The surface that the binder covered was a patch of helices and strands, joined by loops, on a bacterial NADPH-dependent FMN reductase-like domain-containing protein. The binder was a nanobody of 122 residues, numbered here sequentially along its chain rather than by an antibody scheme. All structures and binding outcomes below were computed, and none was measured.

Target sequence: MTDQPRLLCFAGSARQDSLNKRLARVAASMAQRYDAEISFLDLADYPMPLYHGDLEAHEGLPKAAKTLKALFRDCDGFLIAAPEYNSSLTPLLKNTLDWISRREQPDEPALIAFRGKVAALCAASGGATGGRRGLVALRMMLGNIGVHVLPQQLSVPHAAQAFDAQGELVDEQITQTLDNLISEWVRVSGALRH

Starting binder: EVQLQASGGGFVQPGGSLRLSCAASGSTLSIISMGWFRQAPGKEREFVSAIRLVFDGESYYADSVKGRFTISRDNSKNTVYLQMNSLRAEDTATYYCAPTNPNIDEPSEKYWGQGTQVTVSS

Co-folded model of the target and the binder:
């Protein structure tokens, strides 16, 4: 129906007051200005149990995981605002990605939710590093499962003060860096589409 | 915050047609799929139809309405439609729209506002 890249934005958090959810929402709003089909996902809408192999063997993938997997399969790229927990991913993000990486049928191609997709990464944290260390782990993992992760990224330090009353980023330079990241994300996702 | 407005109900003879609309406003970027549900007095709410609003968009129907009802979307207007043909007395109910997640046939619990009444007189 369209030649626009199909792009997903989400945070690696389900918390109502998540700074990374706010960052992902700003990113989605900015991305709407580009020639792309943008959707925002709230992982709170997709609850699923902690992954383990016996559960998968007995019950298959949870319905929430099947729904997300279908969205990831059909997209060209995704932007993740990833909170840093102990210098790494949140357990929620890791668990979500692990579930949607699983095959639903024996003849399904491997990693259909990830292979060939283009990822843009960002993070917000109340601390001085802005969540940068967690992005190292996330980049390595996504690359290993076939995602083209953009070399550009954004870390927003001191993020409790980074947003105004309307939810927009206050700092002009941070806003410009995000816009540059999104511009490249849309361009590369469009170029690699198909 | 998302607000949904269901409309288009009315009185119709058996065999007739109606078209329901569900207009979305507010922070609509987060709505991935939308469903229609109905509830007759004294009965439990039941799934009618749903549509995925993003990408290629798949439609889903309860068995009781397959072939008679058609769900469609107009993303430029943030609106979902339910074309109801060959209406029967058992289709009489209040019809509600709601986002669906994670299960296409289950409503988000947040959006059970006023619906639109459909009455098929026998």
């Amino acid at each position: 129906m369209t030649d626009q890249p199909r792009l997903l934005c989400f945070a690696g958090s389900a918390r109502q007051d998540s700074l990374n959810k706010r960052l992902a929402r700003v990113a989605a709003s900015m991305a709407q200005r580009y020639d792309a089909e943008i959707s925002f996902l709230d992982l709170a809408d997709y609850p699923m149990p902690l992954y383990h192999g016996d559960l998968e063997a007995h019950e298959g993938l949870p319905k929430a995981a099947k729904t997300l997997k279908a969205l990831f399969r059909d997209c060209d790229g995704f932007l993740i605002a990833a909170p840093e927990y102990n210098s790494s991913l949140t357990p929620l993000l890791k668990n979500t990605l692990d579930w949607i990486s699983r095959r639903e049928q024996p003849d399904e191609p491997a990693l259909i939710a990830f292979r060939g997709k283009v990822a843009a990464l960002c993070a917000a944290s109340g601390g001085a590093t802005g969540g940068r260390r967690g992005l190292v782990a996330l980049r390595m993992m996504l690359g290993n499962i076939g995602v083209h992760v953009l070399p550009q990224q954004l870390s927003v330090p001191h993020a409790a003060q980074a947003f105004d009353a309307q939810g927009e980023l206050v700092d002009e330079q941070i806003t410009q860096t995000l816009d540059n990241l999104i511009s490249e994300w849309v361009r590369v996702s469009g170029a690699l589409r198909h | 915050e998302v607000q949904l407005q269901a409309s288009g109900g009315g009185f119709v003879q058996p065999g007739g047609s109606l078209r329901l609309s569900c207009a979305a406003s507010g922070s609509t970027l987060s709505i991935i799929s939308m469903g229609w549900f109905r509830q007759a007095p004294g009965k439990e709410r039941e799934f009618v139809s749903a549509i995925r609003l993003v990408f290629d968009g798949e439609s889903y129907y309860a068995d009781s309405v397959k072939g008679r009802f058609t769900i469609s979307r107009d993303n430029s207007k943030n609106t979902v439609y339910l074309q109801m043909n060959s209406l029967r007395a058992e289709d009489t109910a209040t019809y509600y729209c709601a986002p669906t997640n994670p299960n296409i046939d289950e409503p988000s619990e947040k959006y059970w506002g006023q619906g639109t009444q459909v009455t098929v007189s026998s």

The binder's CDR1 lay against target A28, Q32 and F40, its CDR2 spanned target R6 to D74, and its CDR3 met target Y46, K63, A64 and T67. Each round edited the running best, at first the starting binder.

Round 1: carrying N101D in CDR3, the binder was predicted to be greatly impaired in binding. The asparagine had grazed target D45, and the variant could not be placed reliably on the target. A negative charge beside D45 may have been repelled. The edit was dropped.

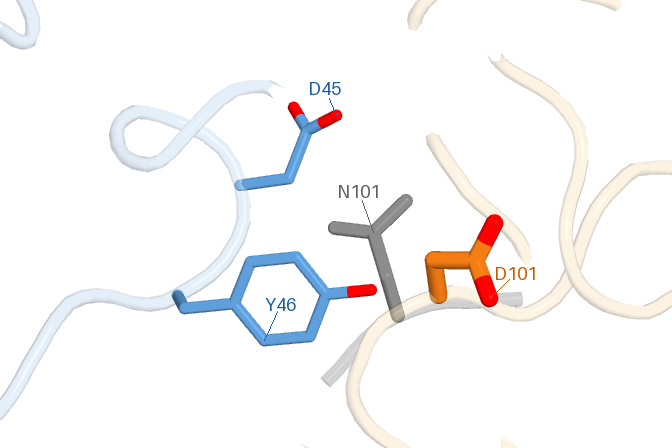
Binder edit N101D near target D45 and Y46, with the old side chain gray, the new one orange and target residues blue. In every panel, a dashed line is a polar contact in that particular model; the text follows the consensus of the predictions, so the two can differ.

Round 2: the variant with I32Y in CDR1 and D56I in CDR2 probably bound far less strongly. I32 had rested against target L41 and L71, and D56 had formed a salt bridge with target R6. No dependable pose emerged. Crowding by tyrosine or loss of the charge pair could have been responsible, and neither edit was kept.

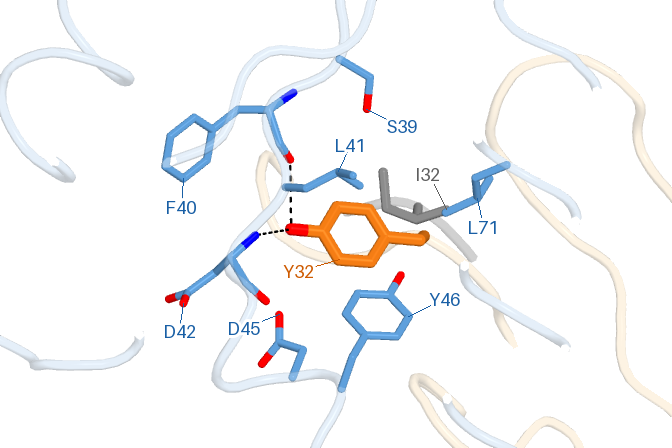
Binder edit I32Y among target F40, L41, Y46 and L71.

Round 3: with P102G in CDR3, predicted binding improved greatly. Proline had leaned on target Y46 and A64. Glycine gave up those contacts, retained the backbone hydrogen bond to target T67, and added one between its backbone and that of target D45. Binder D105 also gained a salt bridge with target K63. Glycine is flexible and has the backbone NH that proline lacks, which plausibly let the loop settle more closely. This became the running best.

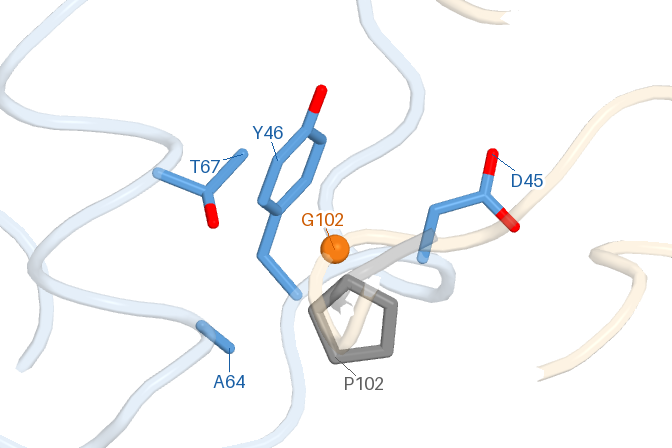
Binder edit P102G with target D45, Y46, A64 and T67.

Round 4: the D56R variant, edited in CDR2, engaged the target less strongly than the running best in the prediction. It traded the salt bridge with target R6 for one with target D74, and brought positive charge near target R73. Binder N101 gained hydrogen bonds to target D45 and Y46, but G102 lost its bond to D45. That loss or repulsion from R73 might have accounted for the decline. D56 stayed.

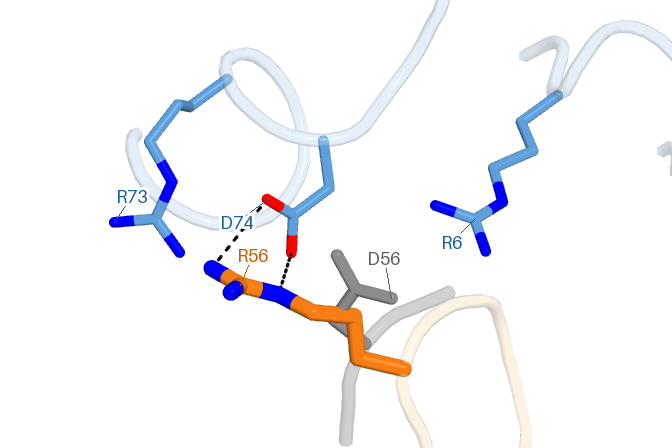
Binder edit D56R among target R6, R73 and D74.

Round 5: the K110R change in CDR3 was computed to be about neutral for binding. Neither side chain held a lasting contact with the target here, and the charge was conserved. The edit was not adopted.

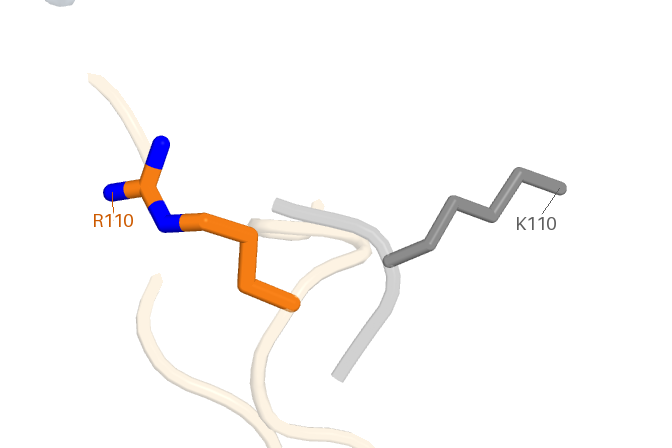
Binder edit K110R, with no target residue near enough to draw.

Round 6: the model said that L29I in CDR1 left the interface about as strong. Both isomers nestled against target A28, Q32 and I38 and hydrogen-bonded, backbone to backbone, with target F40. Isoleucine exchanged packing with F40 for packing with target S39, so either hydrophobic shape seemed to fit. L29 remained.

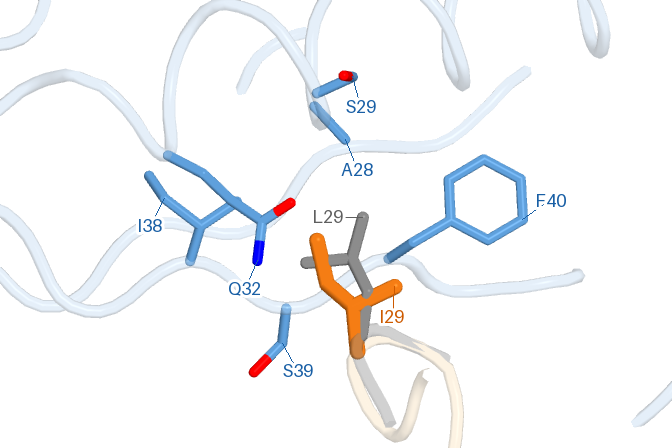
Binder edit L29I with target A28, Q32, I38, S39 and F40.

Round 7: carrying S30W in CDR1 and R52Y in CDR2, the binder was expected to bind much more weakly. S30 had sat against target F40, while R52 had lain along target L71 and paired with target D74. The variant had no trustworthy placement. Tryptophan may have been too large, and tyrosine could not supply the salt bridge, but their effects were not separated. Both were discarded.

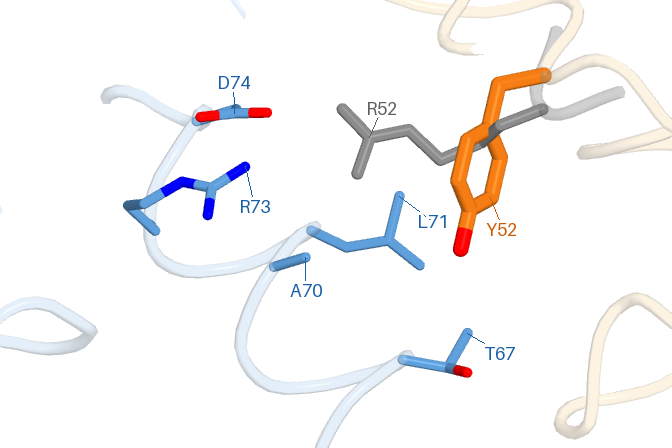
Binder edit R52Y near target A70, L71, R73 and D74.

Round 8: the variant with L29E in CDR1 and D105P in CDR3 probably bound far less strongly, and the model could not settle on a complex. Glutamate put a charge where leucine had fitted against target A28, I38 and F40. Proline removed the charge that paired with target K63 and restricted the backbone. Either could have been costly, and neither was retained.

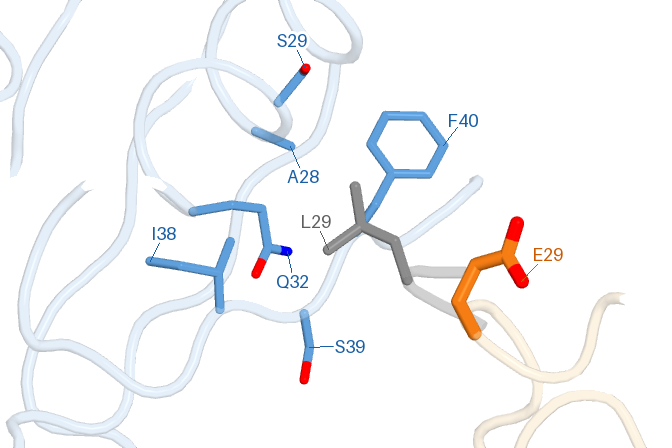
Binder edit L29E near target A28, Q32, I38 and F40.

Round 9: with L29I in CDR1 and V54D in CDR2, predicted binding suffered badly, and the pose was uncertain. Since L29I alone had been tolerated, suspicion fell on V54D. Valine had brushed target E37, S39 and L71, so aspartate would have faced both another acid and a hydrophobic side chain. The pair was dropped.

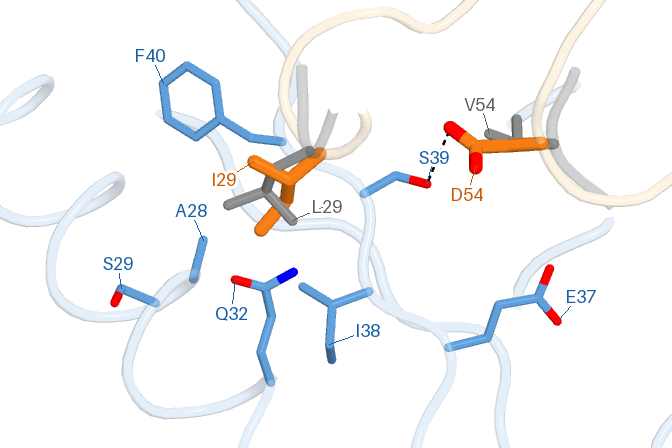
Binder edits L29I and V54D with target A28, Q32, E37, S39 and F40.

Round 10: the variant with S33I in CDR1 and E58I in CDR2 engaged the modelled target more strongly than the running best did. Neither original residue had kept a regular contact. Now I33 lightly met target T67, I58 skimmed target A70 and R73, and binder R52 gained a hydrogen bond to the A70 backbone. The added nonpolar surface may have helped seat the binder against this helix, though neither edit could be credited alone. Both entered the running best.

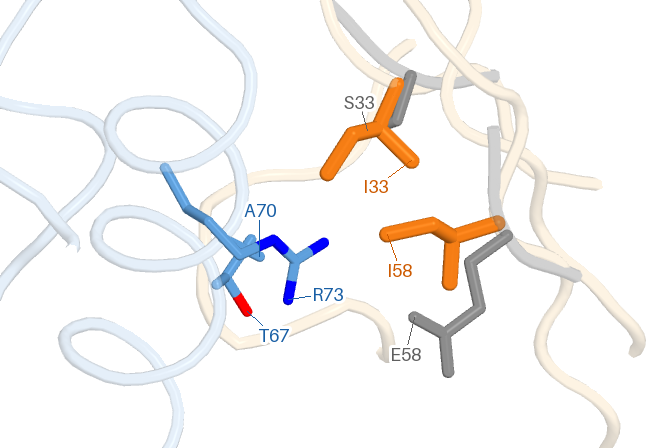
Binder edits E58I and S33I beside target T67, A70 and R73.

Round 11: together, R52T in CDR2 and N101H in CDR3 were predicted to hurt binding severely. Threonine lost arginine's contacts with target A70, L71 and D74, while histidine lay against target D45 as asparagine had. Binder L29 and F55 also lost packing with target F40 and L71, respectively. The contacts pointed toward R52T as the likelier cause, and both edits were set aside.

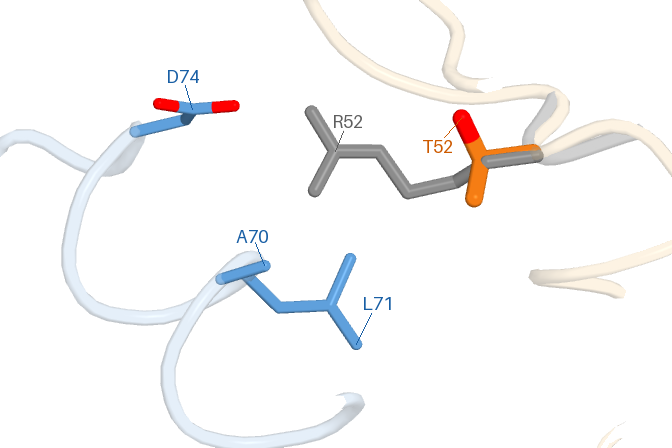
Binder edit R52T near target A70, L71 and D74.

Round 12: the model said that N101F in CDR3 left binding roughly intact. The ring rested against target D45, although binder S30 lost contact with target F40 and binder N103 lost its hydrogen bond to target A64. Position 101 apparently accepted bulk more readily than negative charge. N101 stayed.

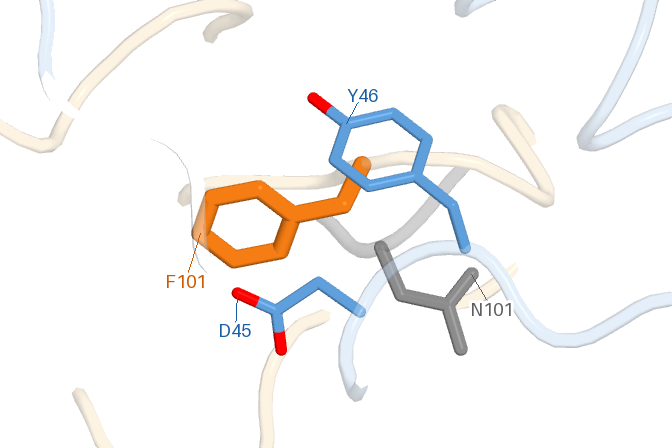
Binder edit N101F beside target D45 and Y46.

Round 13: carrying S30T in CDR1 and F55Y in CDR2, the binder was impaired in predicted binding. Threonine still met target F40. Tyrosine kept phenylalanine's contacts with target R6, L8, E37, L71, D74 and C75, and binder D56 drew away from the like charge of D74. These contacts did not explain the loss, though burying a hydroxyl near the leucines was one possible cost. Neither edit was kept.

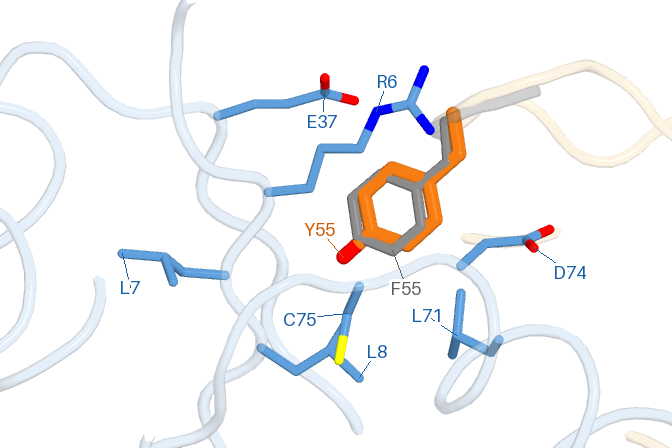
Binder edit F55Y among target R6, L8, E37, L71, D74 and C75.

Round 14: the D56R variant, now made on the running best containing I33 and I58, probably bound about as strongly. This CDR2 arginine again swapped target R6 for target D74 as its partner, but without the close approach to target R73 seen in round 4. The effect of reversing this charge thus appeared to depend on its surroundings. D56 was retained.

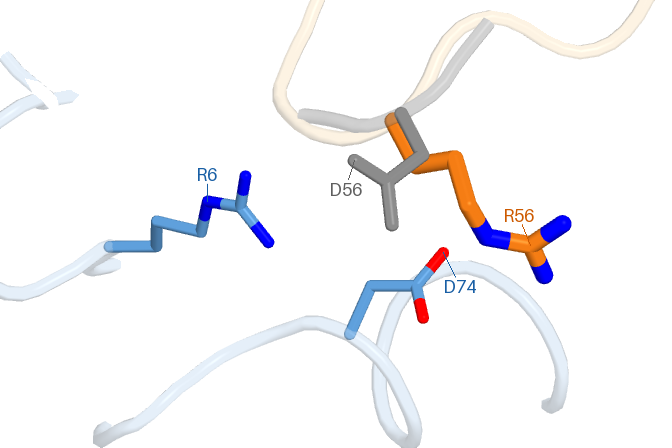
Binder edit D56R with target R6 and D74.

Round 15: with V54H in CDR2 and N101H in CDR3, computed binding was essentially unaffected. H54 replaced valine's glancing contacts with packing and a hydrogen bond to target S39, and H101 hydrogen-bonded to target D45. Such bonds may only have repaid the cost of displacing water. The edits were not adopted, but tolerance of H101 here strengthened the case against R52T in round 11.

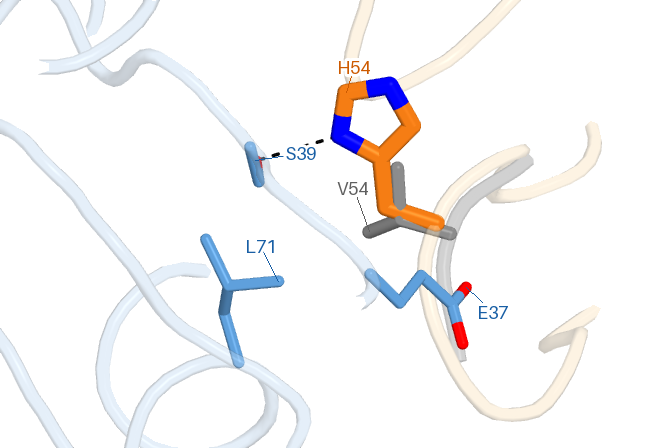
Binder edit V54H near target E37, S39 and L71.

Round 16: the variant with I58P in CDR2 and N103H in CDR3 was predicted to engage the target about as strongly as the running best did. Proline gave up the light contacts with target A70 and R73. Histidine exchanged asparagine's hydrogen bond to target A64 for packing and a backbone hydrogen bond with target K63, and binder F55 also reached target L7. Gains and losses may have cancelled, and the running best stood.

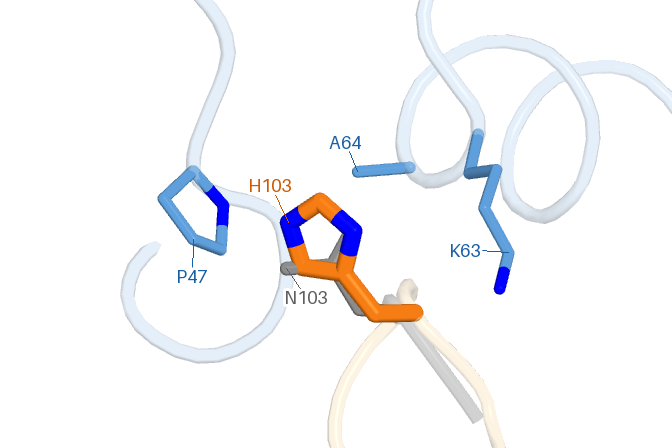
Binder edit N103H near target P47, K63 and A64.

The best design overall was that of round 10, carrying S33I, E58I and P102G, with predicted binding far better than at the start. Its confidently modelled interface also showed binder K110 paired with target D42, a contact not seen consistently in round 5.

Final binder: EVQLQASGGGFVQPGGSLRLSCAASGSTLSIIIMGWFRQAPGKEREFVSAIRLVFDGISYYADSVKGRFTISRDNSKNTVYLQMNSLRAEDTATYYCAPTNGNIDEPSEKYWGQGTQVTVSS

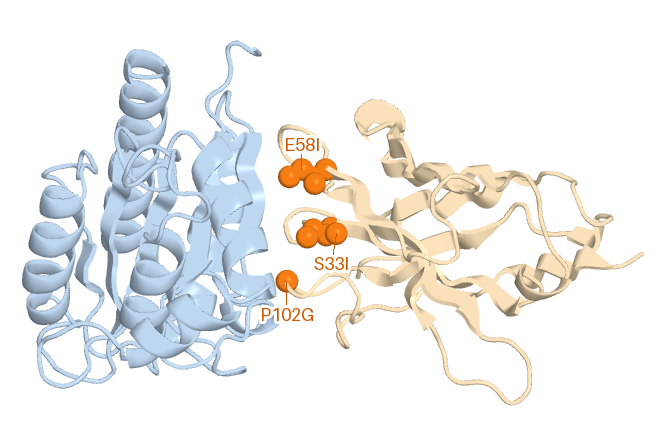
The whole final complex, with the target pale blue, the binder pale orange and side chains that differ from the start as orange spheres.

For this target, the predictions favored hydrophobic anchors flanked by matched charges. Binder position 29 suited leucine or isoleucine against target A28 and I38, I32 rested on target L71, and F55 occupied the site around target L8, L71 and C75. Long, positive R52 reached target A70 and D74, while acidic D105 and, less critically, D56 met target K63 and R6. The clearest single gain came from glycine at binder position 102, whose backbone bonded to target D45 and T67, followed by the isoleucine pair at 33 and 58. Binder position 101 tolerated uncharged side chains of varied size.

The predictions disfavored proline at binder position 102, an acid at 101 beside target D45, and probably an acid at 54 beside target E37. Replacing R52 was also suspect. Evidence from paired edits alone urged caution with large aromatics at binder positions 30 and 32, a charge at 29, proline at 105 and a hydroxyl on the ring at 55.